User: The target is a bacterial virulence factor domain-containing protein.

Target sequence: MGSPSSAGARATASSSPRSPGSRSEGSRSPELTVISWRDIPAQVVGGSGRSATRVQLSERFQEAIDAAAMKAGLHGTDGYLGEWRRAALACGDDLAVAVSAEAERIEQTMTDDDLARLARAGGRENA

Starting nanobody, numbered sequentially along its chain: QVQLVESGGGVVQPGRSLRLSCAASGFTSGFYDMGWYRQAPGKQRELVAYIIPRGSFIRYADSVKGRFTISRDNSKNTMYLQMNSLKPEDTAVYYCARKLPGDPEFDYWGQGTQVTVSS

A model of the two together, with the target as the first chain:
Amino acid sequence: MGSPSSAGARATASSSPRSPGSRSEGSRSPELTVISWRDIPAQVVGGSGRSATRVQLSERFQEAIDAAAMKAGLHGTDGYLGEWRRAALACGDDLAVAVSAEAERIEQTMTDDDLARLARAGGRENA
Amino acid sequence: QVQLVESGGGVVQPGRSLRLSCAASGFTSGFYDMGWYRQAPGKQRELVAYIIPRGSFIRYADSVKGRFTISRDNSKNTMYLQMNSLKPEDTAVYYCARKLPGDPEFDYWGQGTQVTVSS
């Protein structure tokens, strides 16, 4: 059992006719990345390096991360740095549009109450 | 346009102090991890000091601990490096850089400011 070397496309048991080239978007599709501290989002990034399109989420997310880190006992420690996570999402070809849209979706769906709950749970959605 | 501009470098004698500034424009620096790096002739660029957006976590290279202090003033979009008790070994071009929290790489670097410590 080796590590797969390509982006993981999910295959499903299929009972339908298959169209060539329409099964999966993952192997060569553009992607954006949501960067989070534990389960609290902080930013959305499309691309890499100097040319990456980046949107930092609003200050309430950073405030929640600080509070979560304090609650978890990680504030001011190397353990804090180890809790950053990345999740890749397939997106359309216009990375600036895709990154802005995902950032706006997160801003609209995560309320201040959601962030307060996450902060009190040390940044973990299912703690 | 994103820019980082270092200033405050110069030639000083050992034991003296300098204060570097990194003026940021084209973005809100208070949302970014920021760092000071240095590169001496013939050597690899090395981290000197690192500070997160809210300033609650700071890391220094062992060679500068106790002598250098990083700080930031987010209202002025500026990061600082106070360098005390300078040694000839501190001679280098000093760069500021930014990184989004959790990003593995810095995405913008300044042009650098020269610091020379010699008698």
């Amino acid at each position: 059992m080796g590590s797969p070397s390509s982006a993981g496309a999910r295959a499903t048991a299929s009972s339908s006719p298959r169209s060539p080239g329409s099964r999966s978007e993952g192997s060569r599709s553009p992607e954006l990345t949501v960067i989070s501290w534990r389960d609290i989002p902080a930013q959305v990034v499309g691309g890499s390096g100097r040319s990456a399109t980046r949107v930092q989420l609003s200050e309430r997310f950073q405030e929640a991360i600080d509070a979560a880190a304090m609650k978890a006992g990680l504030h001011g420690t190397d353990g804090y740095l180890g809790e950053w996570r990345r999740a890749a999402l397939a997106c359309g070809d216009d990375l600036a549009v895709a990154v802005s849209a995902e950032a706006e979706r997160i801003e609209q769906t995560m309320t201040d109450d959601d962030l307060a709950r996450l902060a009190r749970a040390g940044g973990r959605e299912n703690a | 346009q994103v820019q980082l501009v270092e200033s405050g470098g110069g030639v000083v004698q050992p034991g003296r102090s300098l204060r570097l500034s990194c003026a940021a424009s084209g973005f809100t620096s208070g949302f970014y991890d920021m760092g000071w790096y240095r590169q001496a002739p013939g050597k690899q660029r090395e981290l000197v000091a690192y500070i997160i957006p809210r300033g609650s976590f700071i890391r220094y290279a062992d060679s500068v601990k106790g002598r250098f202090t990083i700080s930031r003033d987010n209202s002025k979009n500026t990061m600082y490096l106070q360098m005390n008790s300078l040694k000839p070994e501190d001679t280098a071009v000093y760069y500021c850089a930014r990184k989004l929290p959790g990003d593995p790489e810095f995405d913008y670097w300044g042009q650098g400011t020269q610091v020379t410590v010699s008698s």

All structures and binding effects here are computed estimates, untested by experiment. What does changing the binder's Gly102 to Met do?

Advisor: Gly102 to Met, in CDR3, ranks lower than the starting design, which remains the baseline. Neither has a reliably modeled position on the target, so contacts cannot explain the difference.

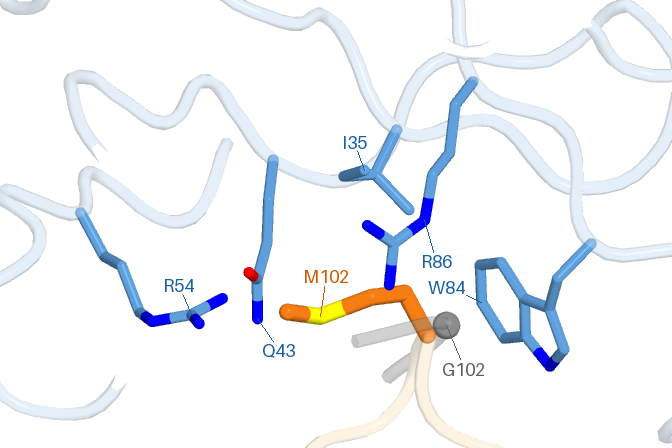
Gly102 to Met, with the old residue in gray, the new one in orange, and target residues including Ile35, Trp84 and Arg86 in blue. Dashes in these pictures mark polar contacts in a single prediction; a bond that most other predictions lack is treated as absent in the text.

User: What about Gly102 to Ile?

Advisor: Gly102 to Ile is also expected to hurt. The binder's placement stays uncertain, leaving no structural explanation, and glycine is kept.

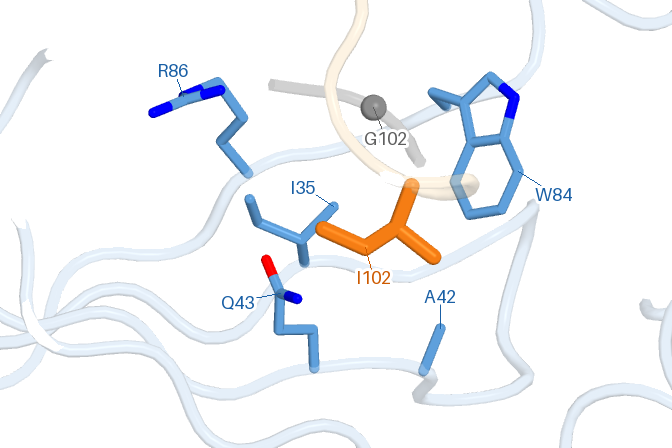
Gly102 to Ile, shown with target Ile35, Gln43, Trp84 and Arg86.

User: And Phe31 to Arg?

Advisor: Phe31 to Arg ranks far higher and becomes the baseline. The nanobody now has a well-defined position on the target. In CDR1, Arg31 lies against target Gln56 and Glu59, hydrogen bonds to Gln56 through its own backbone, and also bonds to the backbone of target Leu57. A long, positive hydrogen-bond donor plausibly suits this polar, acidic spot better than a phenyl ring.

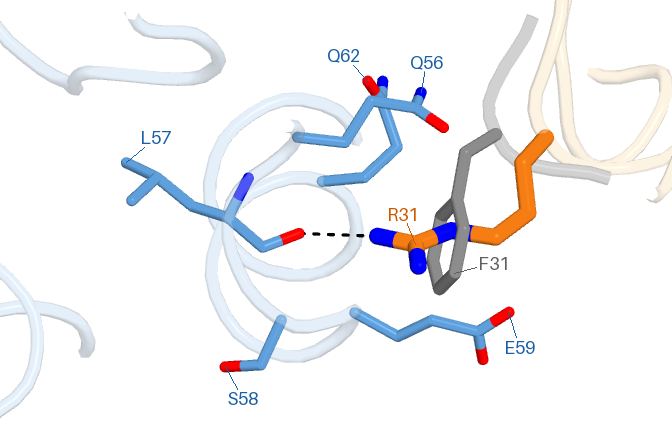
Phe31 to Arg, shown with target Gln56, Leu57 and Glu59.

User: How does Arg31 to Gln fare together with Phe57 to Lys?

Advisor: The pair is predicted to be very harmful and is dropped. In the baseline, Phe57 in CDR2 rests on target Gly76, Thr77, Asp78 and Leu81, whereas the variant cannot be placed reliably. Losing either that aromatic surface or the arginine's contacts could be responsible.

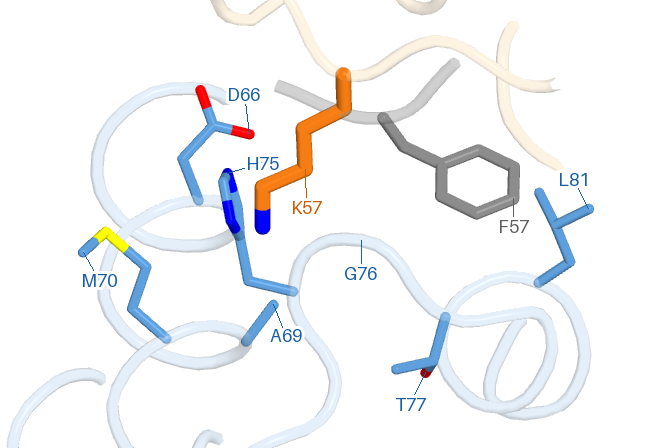
Phe57 to Lys, overlaid on the baseline's pose, with target Gly76, Thr77 and Leu81.

User: What happens with Ile52 to Met?

Advisor: Ile52 to Met ranks far lower, so the baseline stands. Ile52, in CDR2, touches target Tyr80, and with methionine the whole binding arrangement becomes uncertain. The longer side chain may not fit beside that ring.

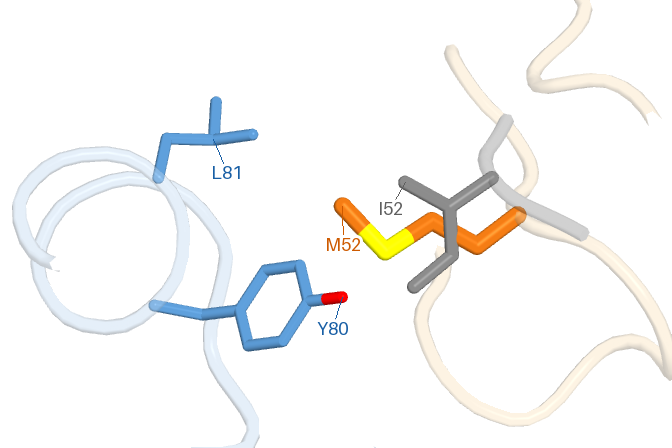
Ile52 to Met, shown with target Tyr80 and Leu81.

User: What about Ser56 to Ile with Phe57 to Tyr?

Advisor: Together these CDR2 substitutions are predicted to be helpful, and both are carried forward. Ser56 only grazes target His75 and Gly76, while Ile56 packs against Asp66, Met70 and His75 and forms a backbone-to-backbone hydrogen bond with Gly76. Tyr57 keeps the phenylalanine's contacts, reaches target Tyr80 and hydrogen bonds to Asp78.

The binder also shifts. Its Arg54 gains contact with target Asp66, and its Asp103 bonds to target Gln43. Meanwhile its Pro104 leaves target Arg86, and its Asp107 loses a salt bridge to target Arg54. Fuller packing and the new hydrogen bonds probably outweigh those losses, but neither substitution can be credited alone.

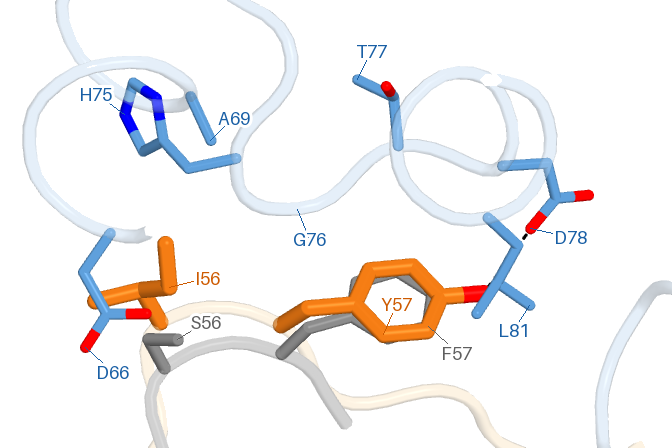
Ser56 to Ile and Phe57 to Tyr, shown with target Asp66, His75, Gly76 and Asp78.

User: And Gly102 to Arg?

Advisor: Gly102 to Arg is expected to hurt badly and is not kept. The baseline's glycine just brushes target Ile35, Trp84 and Arg86, and the variant has no dependable placement. Arginine may crowd this spot, and its charge could repel target Arg86.

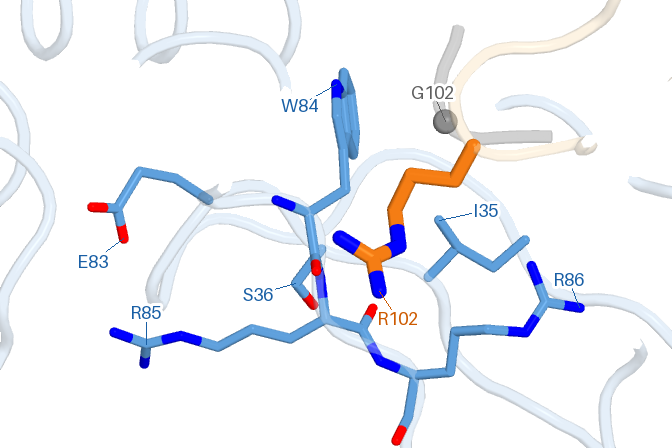
Gly102 to Arg, overlaid on the baseline's pose, with target Ile35, Trp84 and Arg86.

User: What does Leu100 to Tyr do?

Advisor: Leu100 to Tyr ranks higher and joins the baseline. In CDR3, leucine contacts target Gln43 and Gln56, while tyrosine contacts target Gln43 and Arg54. Binder Tyr108 also comes to rest against target Arg50. A flat ring with a polar tip may suit these long, polar side chains on the target's strands better than leucine does.

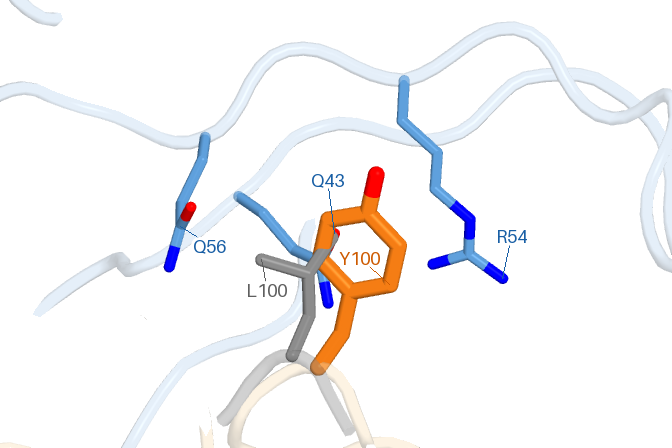
Leu100 to Tyr, shown with target Gln43, Arg54 and Gln56.

User: How about Asp107 to Tyr?

Advisor: Asp107 to Tyr is predicted to be harmful, so aspartate stays. This CDR3 residue trades a backbone hydrogen bond to target Arg50 for packing against target Gly49 and Arg50. That packing apparently fails to repay the lost bond, or perhaps the lost negative charge near the target's arginines.

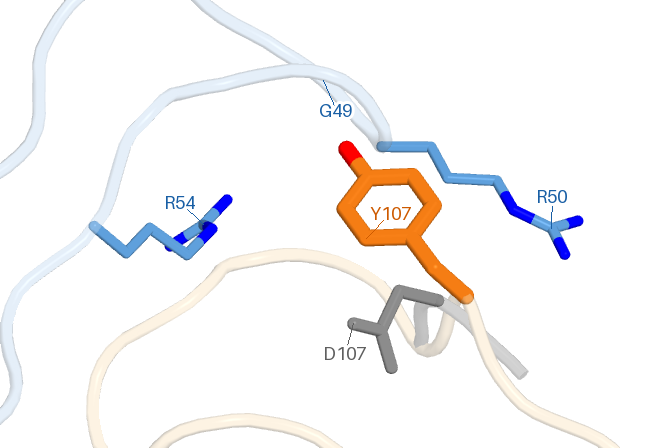
Asp107 to Tyr, shown with target Gly49, Arg50 and Arg54.

User: And the binder's Arg54 to Trp?

Advisor: Arg54 to Trp ranks lower and is set aside. This CDR2 arginine forms salt bridges with Glu63 and Asp66 on a target helix. Tryptophan touches both, plus target Gln62, but cannot pair with their charges. Charge seems to matter more than broad contact on this acidic surface.

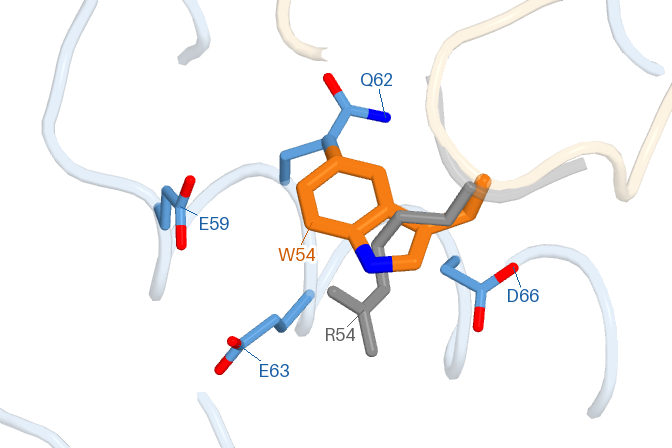
Binder Arg54 to Trp, shown with target Gln62, Glu63 and Asp66.

User: What if Arg31 goes back to Phe?

Advisor: Arg31 to Phe is predicted to be very harmful, and the baseline holds. Phenylalanine only skims target Gln56, losing the hydrogen bonds to Gln56 and Leu57 and the contact with Glu59. Binder Ile56 also leaves target Met70. A new salt bridge from binder Arg54 to target Glu59 does not appear to compensate.

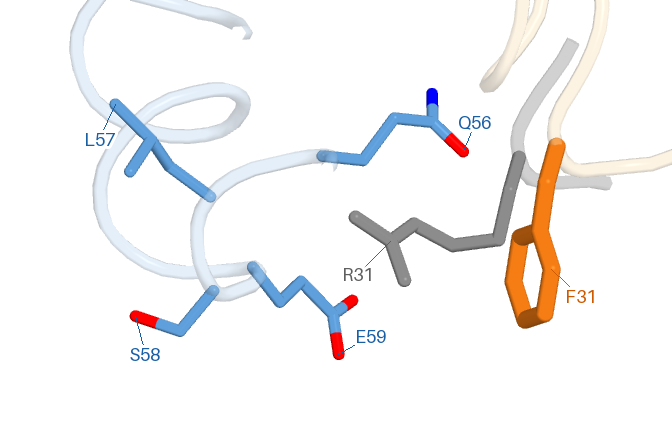
Arg31 to Phe, shown with target Gln56, Leu57 and Glu59.

User: What about Arg31 to Ser?

Advisor: Arg31 to Ser ranks far below the baseline too. Serine keeps the backbone hydrogen bond to target Gln56 but seems too short for arginine's other contacts. Binder Asp103 gains a salt bridge to target Arg86, while binder Arg59 loses one to target Asp78. The binder's Pro53 and Ile56 also part from target Gln62 and Met70, respectively.

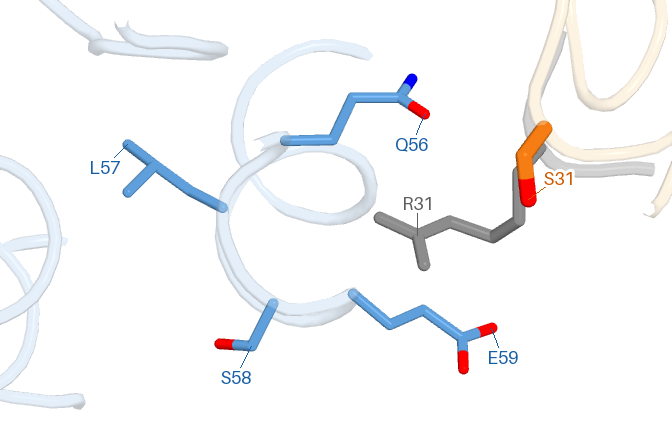
Arg31 to Ser, shown with target Gln56, Leu57 and Glu59.

User: And Arg31 to Tyr?

Advisor: Arg31 to Tyr is expected to hurt greatly, so arginine stays. Of this position's contacts, only the backbone bond to target Gln56 survives, and binder Ile56 again loses target Met70. Neither bulk nor a hydroxyl seems to replace arginine's combination of reach, charge and hydrogen bonding.

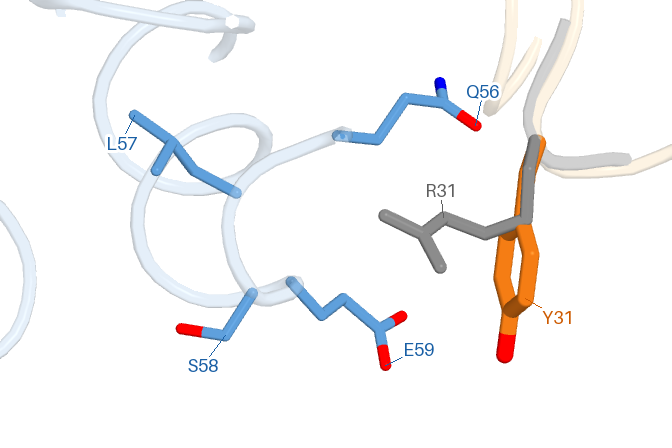
Arg31 to Tyr, shown with target Gln56, Leu57 and Glu59.

User: How does Ile52 to Thr fare?

Advisor: Ile52 to Thr is expected to help and enters the baseline. Threonine keeps the contact with target Tyr80. Binder Ile56 now touches that ring too, and the backbone of binder Gly102 bonds to target Arg86. Packing is lost between binder Pro53, Arg54 and Ile56 and target Gln62, Asp66 and Met70, respectively. Given methionine's result, a compact side chain may let the loop settle around Tyr80, though these mixed changes give no clear cause.

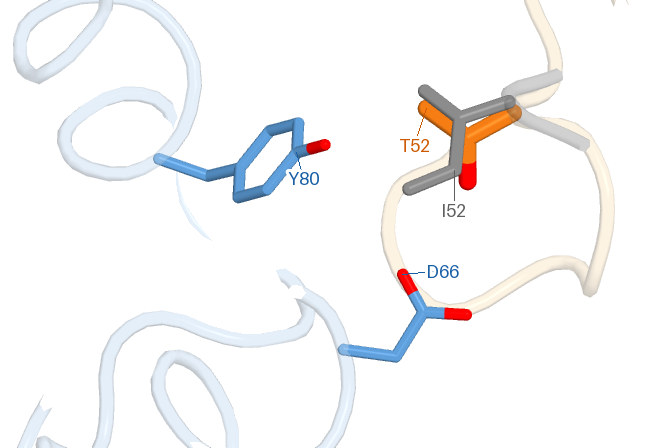
Ile52 to Thr, shown with target Asp66 and Tyr80.

User: What about Tyr100 to Leu with Gly102 to Phe?

Advisor: This variant ranks far lower, and neither substitution is kept. Leu100 retains contact with target Arg54 and Gln56 but loses Gln43. Phe102 lies against target Ile35, Gln43 and Trp84, giving up the backbone bond to Arg86. Binder Arg54 and Ile56 regain their packing with target Asp66 and Met70, but binder Tyr57 stops packing against target Asp78, and binder Asp103 loses its bond to target Gln43. Earlier variants disfavor both leucine at 100 and bulk at 102, so each may contribute.

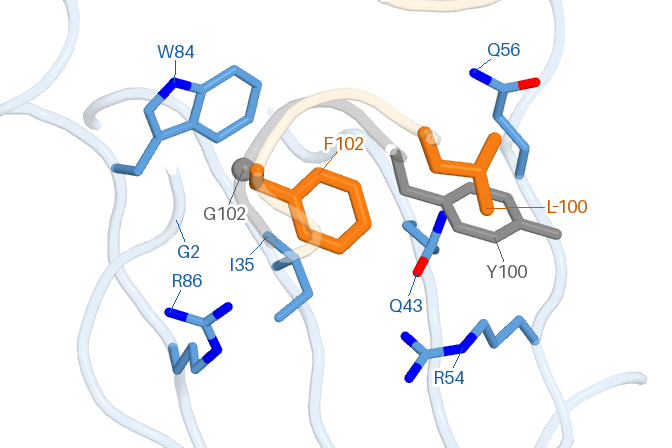
Tyr100 to Leu and Gly102 to Phe, shown with target Ile35, Gln43, Arg54, Trp84 and Arg86.

User: Which design ranks highest overall, and what does this target want from a binder?

Advisor: The best design carries Phe31 to Arg, Ile52 to Thr, Ser56 to Ile, Phe57 to Tyr and Leu100 to Tyr. It ranks far above the start and has a confidently modeled interface.

Final sequence: QVQLVESGGGVVQPGRSLRLSCAASGFTSGRYDMGWYRQAPGKQRELVAYITPRGIYIRYADSVKGRFTISRDNSKNTMYLQMNSLKPEDTAVYYCARKYPGDPEFDYWGQGTQVTVSS

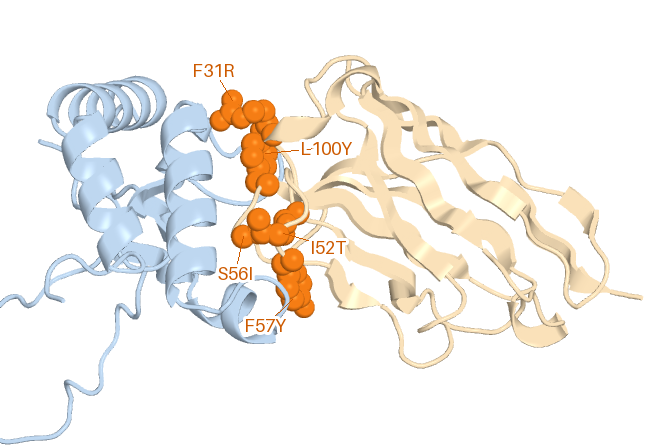
The final complex, with the target in pale blue, the binder in pale orange, and side chains that differ from the start as orange spheres.

The predictions most strongly favor arginine at binder position 31, where it hydrogen bonds to target Gln56 and Leu57 and, in the final design, forms a salt bridge with Glu59. In CDR2, they favor a compact threonine at 52 beside target Tyr80, and arginine at 54 facing target Glu63 and Asp66. Ile56 and Tyr57, supported as a pair, cover the target surface from His75 to Leu81.

In CDR3, they favor tyrosine at 100 over the target's polar strands, glycine at 102 and aspartate at 107. Binder Pro101 touches target Trp84, and binder Asp103 pairs with target Gln43 and Arg54, though no variant changes either. The predictions argue against replacing the arginines at 31 and 54, placing methionine at 52, adding bulk at 102, or trading salt bridges and hydrogen bonds for aromatic packing alone.